Q: The target is a bacterial DUF2442 domain-containing protein: MNSMPRVTHVEAKADYVLAVTFDDGTHGEISLADRLFGPMFEPLKDPAFFAQAKVDQFGAICWPNEADIAPDALYRKIKSEQTGTVCR
The starting binder is a nanobody: QVQLQESGGGLVQPGGSLRLSCAASGFTVSNYIMYWVRQAPGEGREWVSVIFRPGDYTYYADSVKGRFTIARDNVKNTLYLLMDSLKSDDTAVYYCAAGSRGRLEDDEPDHWGQGTQVTVSS

The two are predicted to dock like this:
């Protein structure tokens, strides 16, 4: 649980949502809609640019301008949302 | 060792122009994400402009879009900020910075210059 998780698959969906799968089989969706500001992430507001999300050789999600998301932070956020969704 | 040295700041009237330069040593500017950042007195730092490693991508803050131009000269290993139509709100210390990658929640540049003062006053 404390090892660095790695993303193995990413799909960009509408409304700045990423569907992700990790190397331990964990999968989920996360919205980036409230995080697309500043010089690295504002370009992702263009849906065509956002759709170019891919997994790099280190298991991180990246874009053509070299913006990226650390897989451990993403993993914790998805796990937190899965725990929180129990309450509706 | 990496060093960044800004120059070209000064006092200018509203509507005037300045060109800031950032001479780099210890690395090649085309291998880094290069930034201009400014800080007005009593304010936080504001990202002004970025030129990404793929030279086709640039970013400008809305407050400077259409007035400022970022450029780099790989022969001189120098980053430029061409500032036109300057306003009093542009008064700040301007910093050159270099970063290796832009990570969500960890996007601070690795190397910073000492800054150059730009003052726009009537």
Where does it sit?

A: It covers two stretches of the target, one around Pro39 and Met40, the other around the acidic strand residues Glu66 and Asp68. Numbering is sequential along each chain, with no antibody scheme. The structures here are computed, so every effect on binding is a prediction rather than a measurement.

Q: The first round is G102R/R103I, in the binder's CDR3. What happens?

A: The modelled interaction gets much weaker. Originally, Gly102 makes a backbone-to-backbone hydrogen bond with target Asp68, while Arg103 forms a salt bridge to that aspartate and rests against target Ala70. The variant cannot be placed reliably, and neither substitution can be blamed alone.

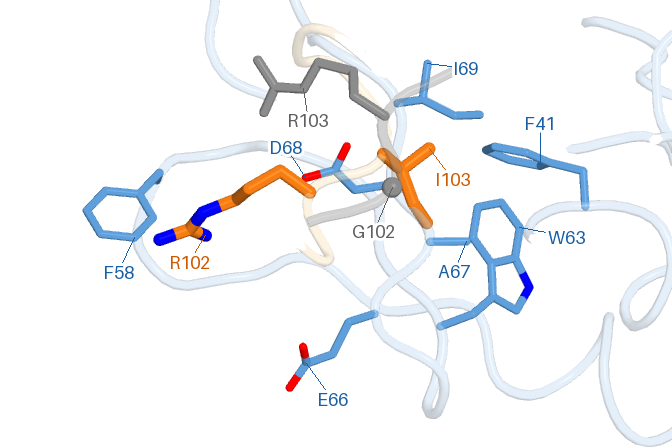
G102R/R103I is overlaid on the earlier pose, with old side chains gray, new ones orange and target residues, including Glu66, Ala67 and Asp68, blue. Each close-up shows one of several predicted models, with close polar atoms joined by dashes; the discussion ignores those that don't recur across predictions.

Q: What about I33K, in CDR1?

A: It greatly weakens the modelled interaction. Ile33 lies against target Met40, and with lysine no dependable pose emerges. A charge is probably a poor partner for the nonpolar methionine.

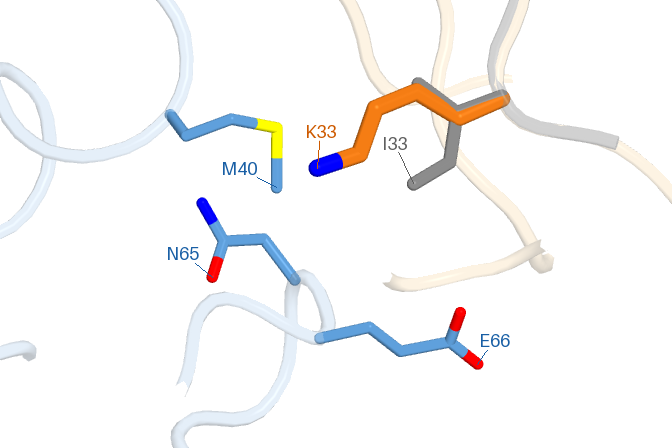
I33K is overlaid on the earlier pose beside target Met40, Asn65 and Glu66.

Q: And R101K, in CDR3?

A: Predicted binding is about the same. Arg101 only grazes target Asp68, and lysine only grazes target Met40, so little seems at stake. Binder Pro54 gains contact with target Asn65, but the starting design remains the incumbent, the best so far.

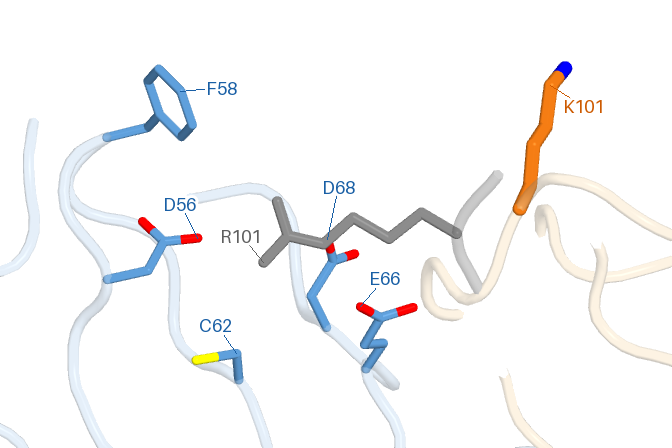
R101K is shown with target residues including Glu66 and Asp68.

Q: How does R53K/R101E fare?

A: The modelled interaction gets weaker, and the pose becomes uncertain. Arg53 in CDR2 has a salt bridge to target Glu66 that the shorter lysine may not reproduce, while Glu101 would put an acid near target Asp68. Either could be responsible.

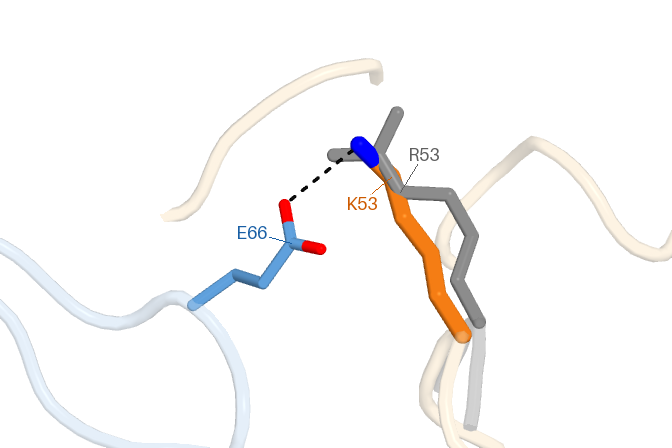
R53K is shown beside target Glu66.

Q: What does R103Y do?

A: It weakens the modelled interaction and leaves no trustworthy pose. Tyrosine could in principle cover target Asp68 and Ala70 as arginine does, but it lacks the charge for the salt bridge, which is the likely cost.

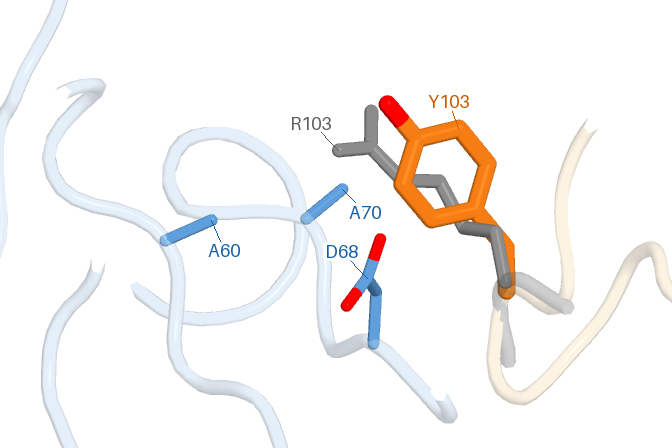
R103Y appears with target Ala60, Asp68 and Ala70.

Q: And the pair Y59F/G102D?

A: The modelled interaction is far weaker, with no settled placement. Tyr59 in CDR2 touches target Pro39 and Glu42, and phenylalanine keeps its ring. Aspartate at 102 adds bulk and negative charge where the binder's backbone meets target Asp68. That makes it the likelier culprit, though this round does not isolate it.

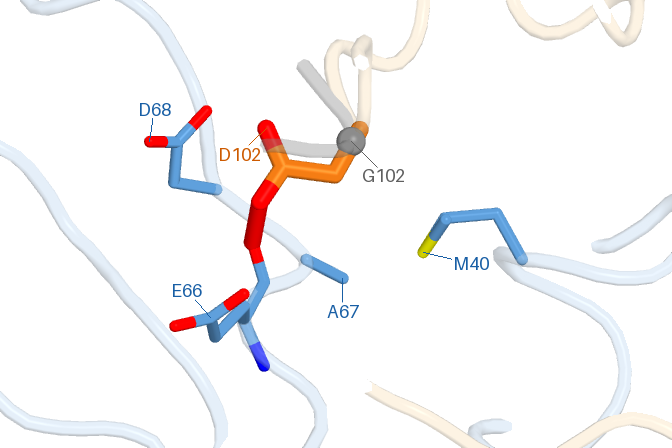
G102D is shown with target Met40, Glu66, Ala67 and Asp68.

Q: What comes of F52Y, in CDR2?

A: The modelled interaction gets stronger, and this variant becomes the incumbent. The ring still lies against target Met40 and Asn65, and now there is also a hydrogen bond to the backbone of target Pro39. The added hydroxyl apparently supplies a polar anchor without sacrificing any packing.

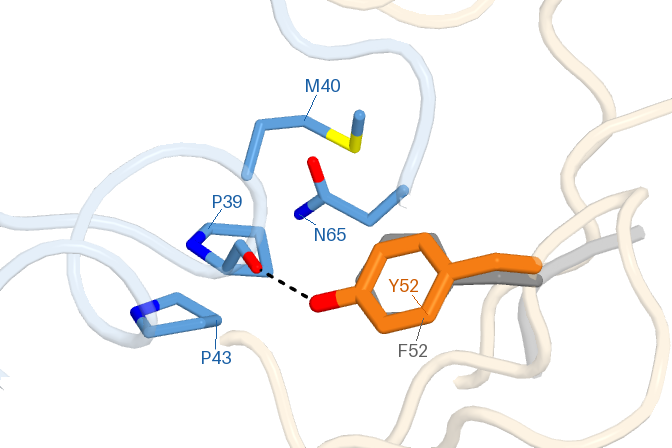
F52Y appears among target Pro39, Met40, Pro43 and Asn65.

Q: How about P54K, in the same loop?

A: Predicted binding holds level, so the incumbent stays. Pro54 just brushes target Pro64 and Glu66. Lysine makes fuller contact with that glutamate, but forms no salt bridge despite their opposite charges.

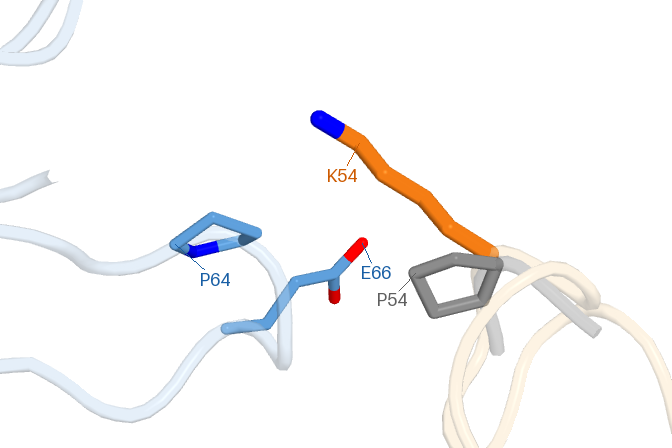
P54K is shown beside target Pro64 and Glu66.

Q: And Y59Q?

A: The modelled strength hardly moves, and Tyr59 is kept. Glutamine trades contacts with target Pro39 and Glu42 for one with target Pro43, while the binder's framework Trp47 reaches target Gly38. These gains and losses may cancel.

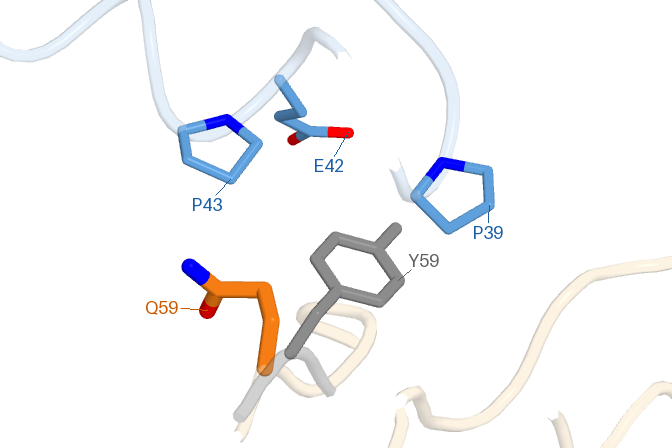
Y59Q appears with target Pro39, Glu42 and Pro43.

Q: What happens with G102K?

A: The modelled interaction weakens sharply. In place of glycine's backbone bond to target Asp68, there is no reliable pose at all. Variants with arginine, aspartate or lysine here all fare badly, and lysine does so alone. Since both charges suffer, the position probably needs glycine's small size or backbone freedom.

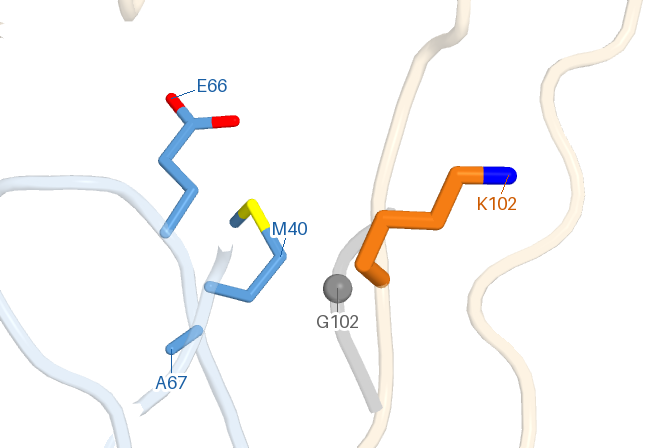
G102K is shown with target Met40, Glu66 and Ala67.

Q: What does Y35L/Y57A do, across CDR1 and CDR2?

A: It makes the modelled interaction much stronger, and both substitutions join F52Y in the incumbent. Leu35 keeps the tyrosine's contact with target Pro39, whereas Ala57 gives up contacts with target Phe49 and Pro64. Binder Trp47 gains target Gly38 and Glu42, and binder Tyr59 leaves target Pro39. Removing two bulky rings may let the nanobody settle better, but the contacts do not fully explain the gain, and neither substitution can take sole credit.

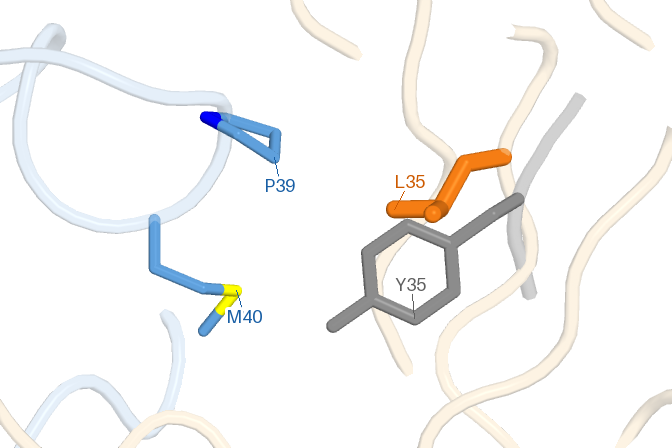
Y35L appears beside target Pro39 and Met40.

Q: How does R103F compare with that incumbent?

A: Its modelled interaction is much weaker. Phenylalanine still covers target Asp68 and Ala70, but the salt bridge is gone. Binder Asp62 no longer sits close to the like-charged target Glu42, yet that does not compensate. Together with R103Y, this suggests that packing cannot replace the positive charge at 103.

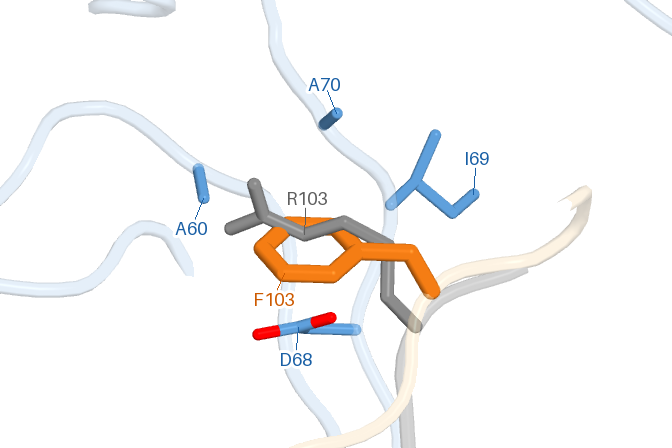
R103F is shown with target Ala60, Asp68, Ile69 and Ala70.

Q: And G99L, in CDR3?

A: The modelled interaction strengthens, and Leu99 is carried forward. Gly99 has no lasting contact with the target, whereas leucine reaches target Met40, which binder Ile33 and Tyr52 already touch. It plausibly extends a nonpolar enclosure around the methionine.

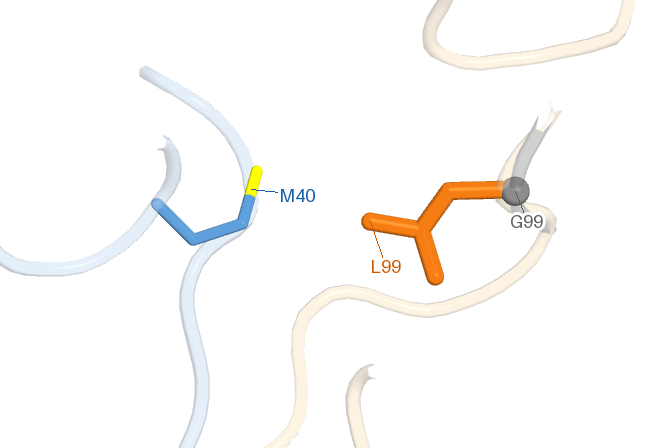
G99L appears next to target Met40.

Q: What about P54A?

A: Predicted binding is essentially unchanged, and proline stays. In this incumbent Pro54 rests on target Glu66, while alanine only skims target Pro64 and Glu66. As with lysine, packing here seems to count for little.

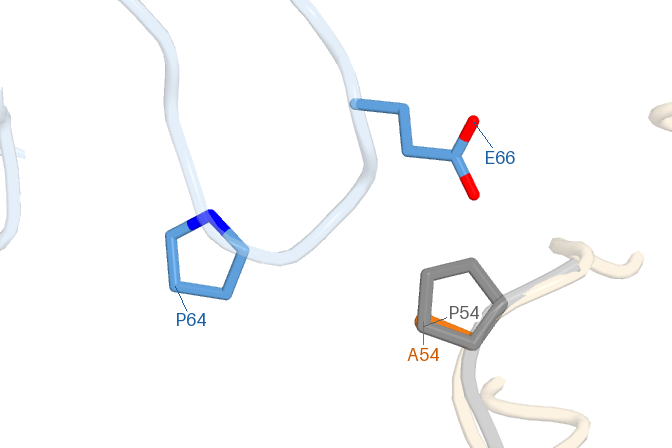
P54A is shown with target Pro64 and Glu66.

Q: How does the round with Y52K/P54Y go?

A: The modelled interaction gets far weaker. Lys52 hydrogen-bonds to the backbone of target Pro64 and touches target Glu66, abandoning tyrosine's partners Pro39, Met40 and Asn65. Tyr54 finds no steady contact, and binder Tyr59 loses target Glu42. New contacts from binder Ile33 and Arg53 to target Glu66, and a hydrogen bond from binder Trp47 to target Glu42, do not make up for it. Losing Tyr52 is the likelier cause, though the two effects are entangled.

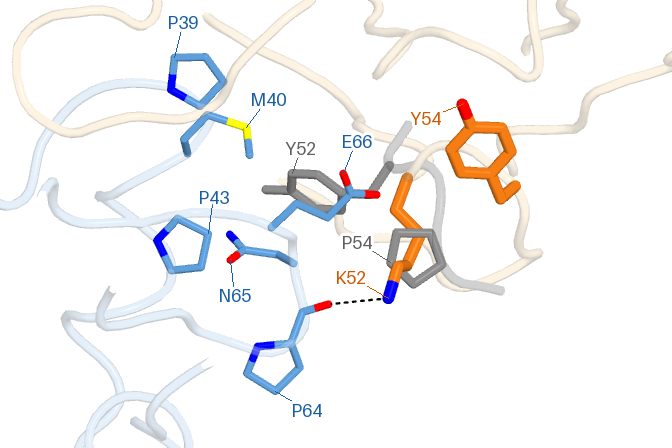
Y52K/P54Y appears with target residues including Pro39, Met40, Pro64 and Glu66.

Q: And G55N, in CDR2?

A: It leaves the modelled interaction about where it is, so the incumbent stands. Neither glycine nor asparagine engages the target consistently from this position.

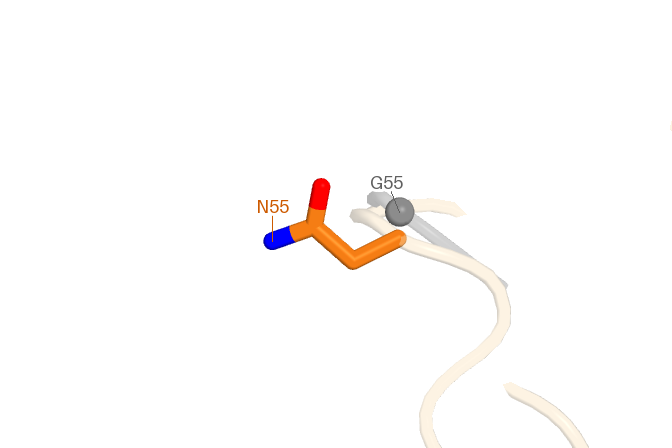
G55N is shown with no target residue near enough to draw.

Q: What does Y52L do?

A: The modelled interaction becomes much weaker. Leucine keeps target Asn65 but loses both target Met40 and the hydrogen bond to target Pro39. Binder Pro54 and Tyr59 also come away from target Glu66 and Glu42, although binder Arg53 and Trp47 gain hydrogen bonds to those acids. A nonpolar side chain alone seems insufficient at 52, where the ring's reach and its hydroxyl probably both matter.

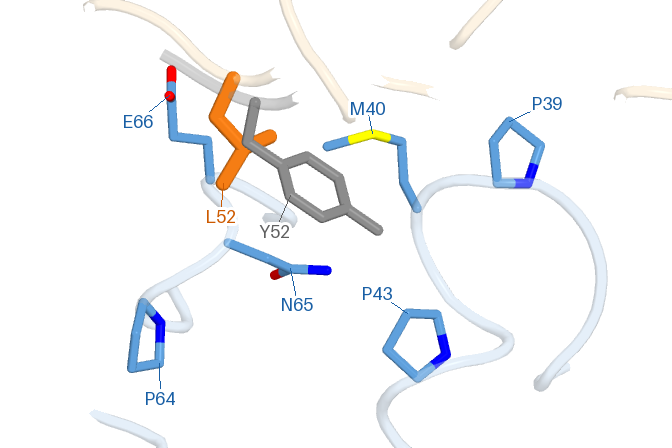
Y52L appears with target residues including Pro39, Met40 and Asn65.

Q: Which design is best overall?

A: The one carrying Y35L/F52Y/Y57A/G99L. Its interface is confidently predicted, and its modelled interaction is far stronger than the starting design's.
Its sequence is: QVQLQESGGGLVQPGGSLRLSCAASGFTVSNYIMLWVRQAPGEGREWVSVIYRPGDATYYADSVKGRFTIARDNVKNTLYLLMDSLKSDDTAVYYCAALSRGRLEDDEPDHWGQGTQVTVSS

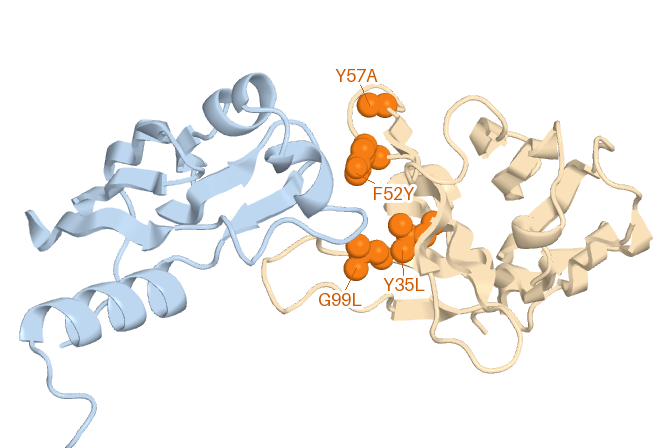
The whole final complex shows the target in pale blue and the binder in pale orange, with side chains that differ from the start as orange spheres.

Q: So what does this target want from a binder?

A: Around target Pro39 and Met40, the predictions favor a fitted nonpolar surface, made by binder Ile33, Leu35, Trp47, Val50 and Leu99, with Tyr52 adding both a ring and a hydrogen bond to the target backbone. Leu35 and Ala57 are favored as a pair over two tyrosines.

Along the acidic strand, they favor Gly102 for backbone pairing and Arg103 for a salt bridge, both with target Asp68. The model also keeps binder Arg53 paired with target Glu66, binder Glu105 with target Arg35, and binder Leu104 against target Phe41 and Ile69, though no round isolates their contributions.

Binder positions 54, 55, 59 and 101 tolerate the single substitutions tried, without gain. The predictions argue against a charge at 33, a charged or bulky replacement for Gly102, an uncharged ring at 103, and giving up the aromatic side chain at 52.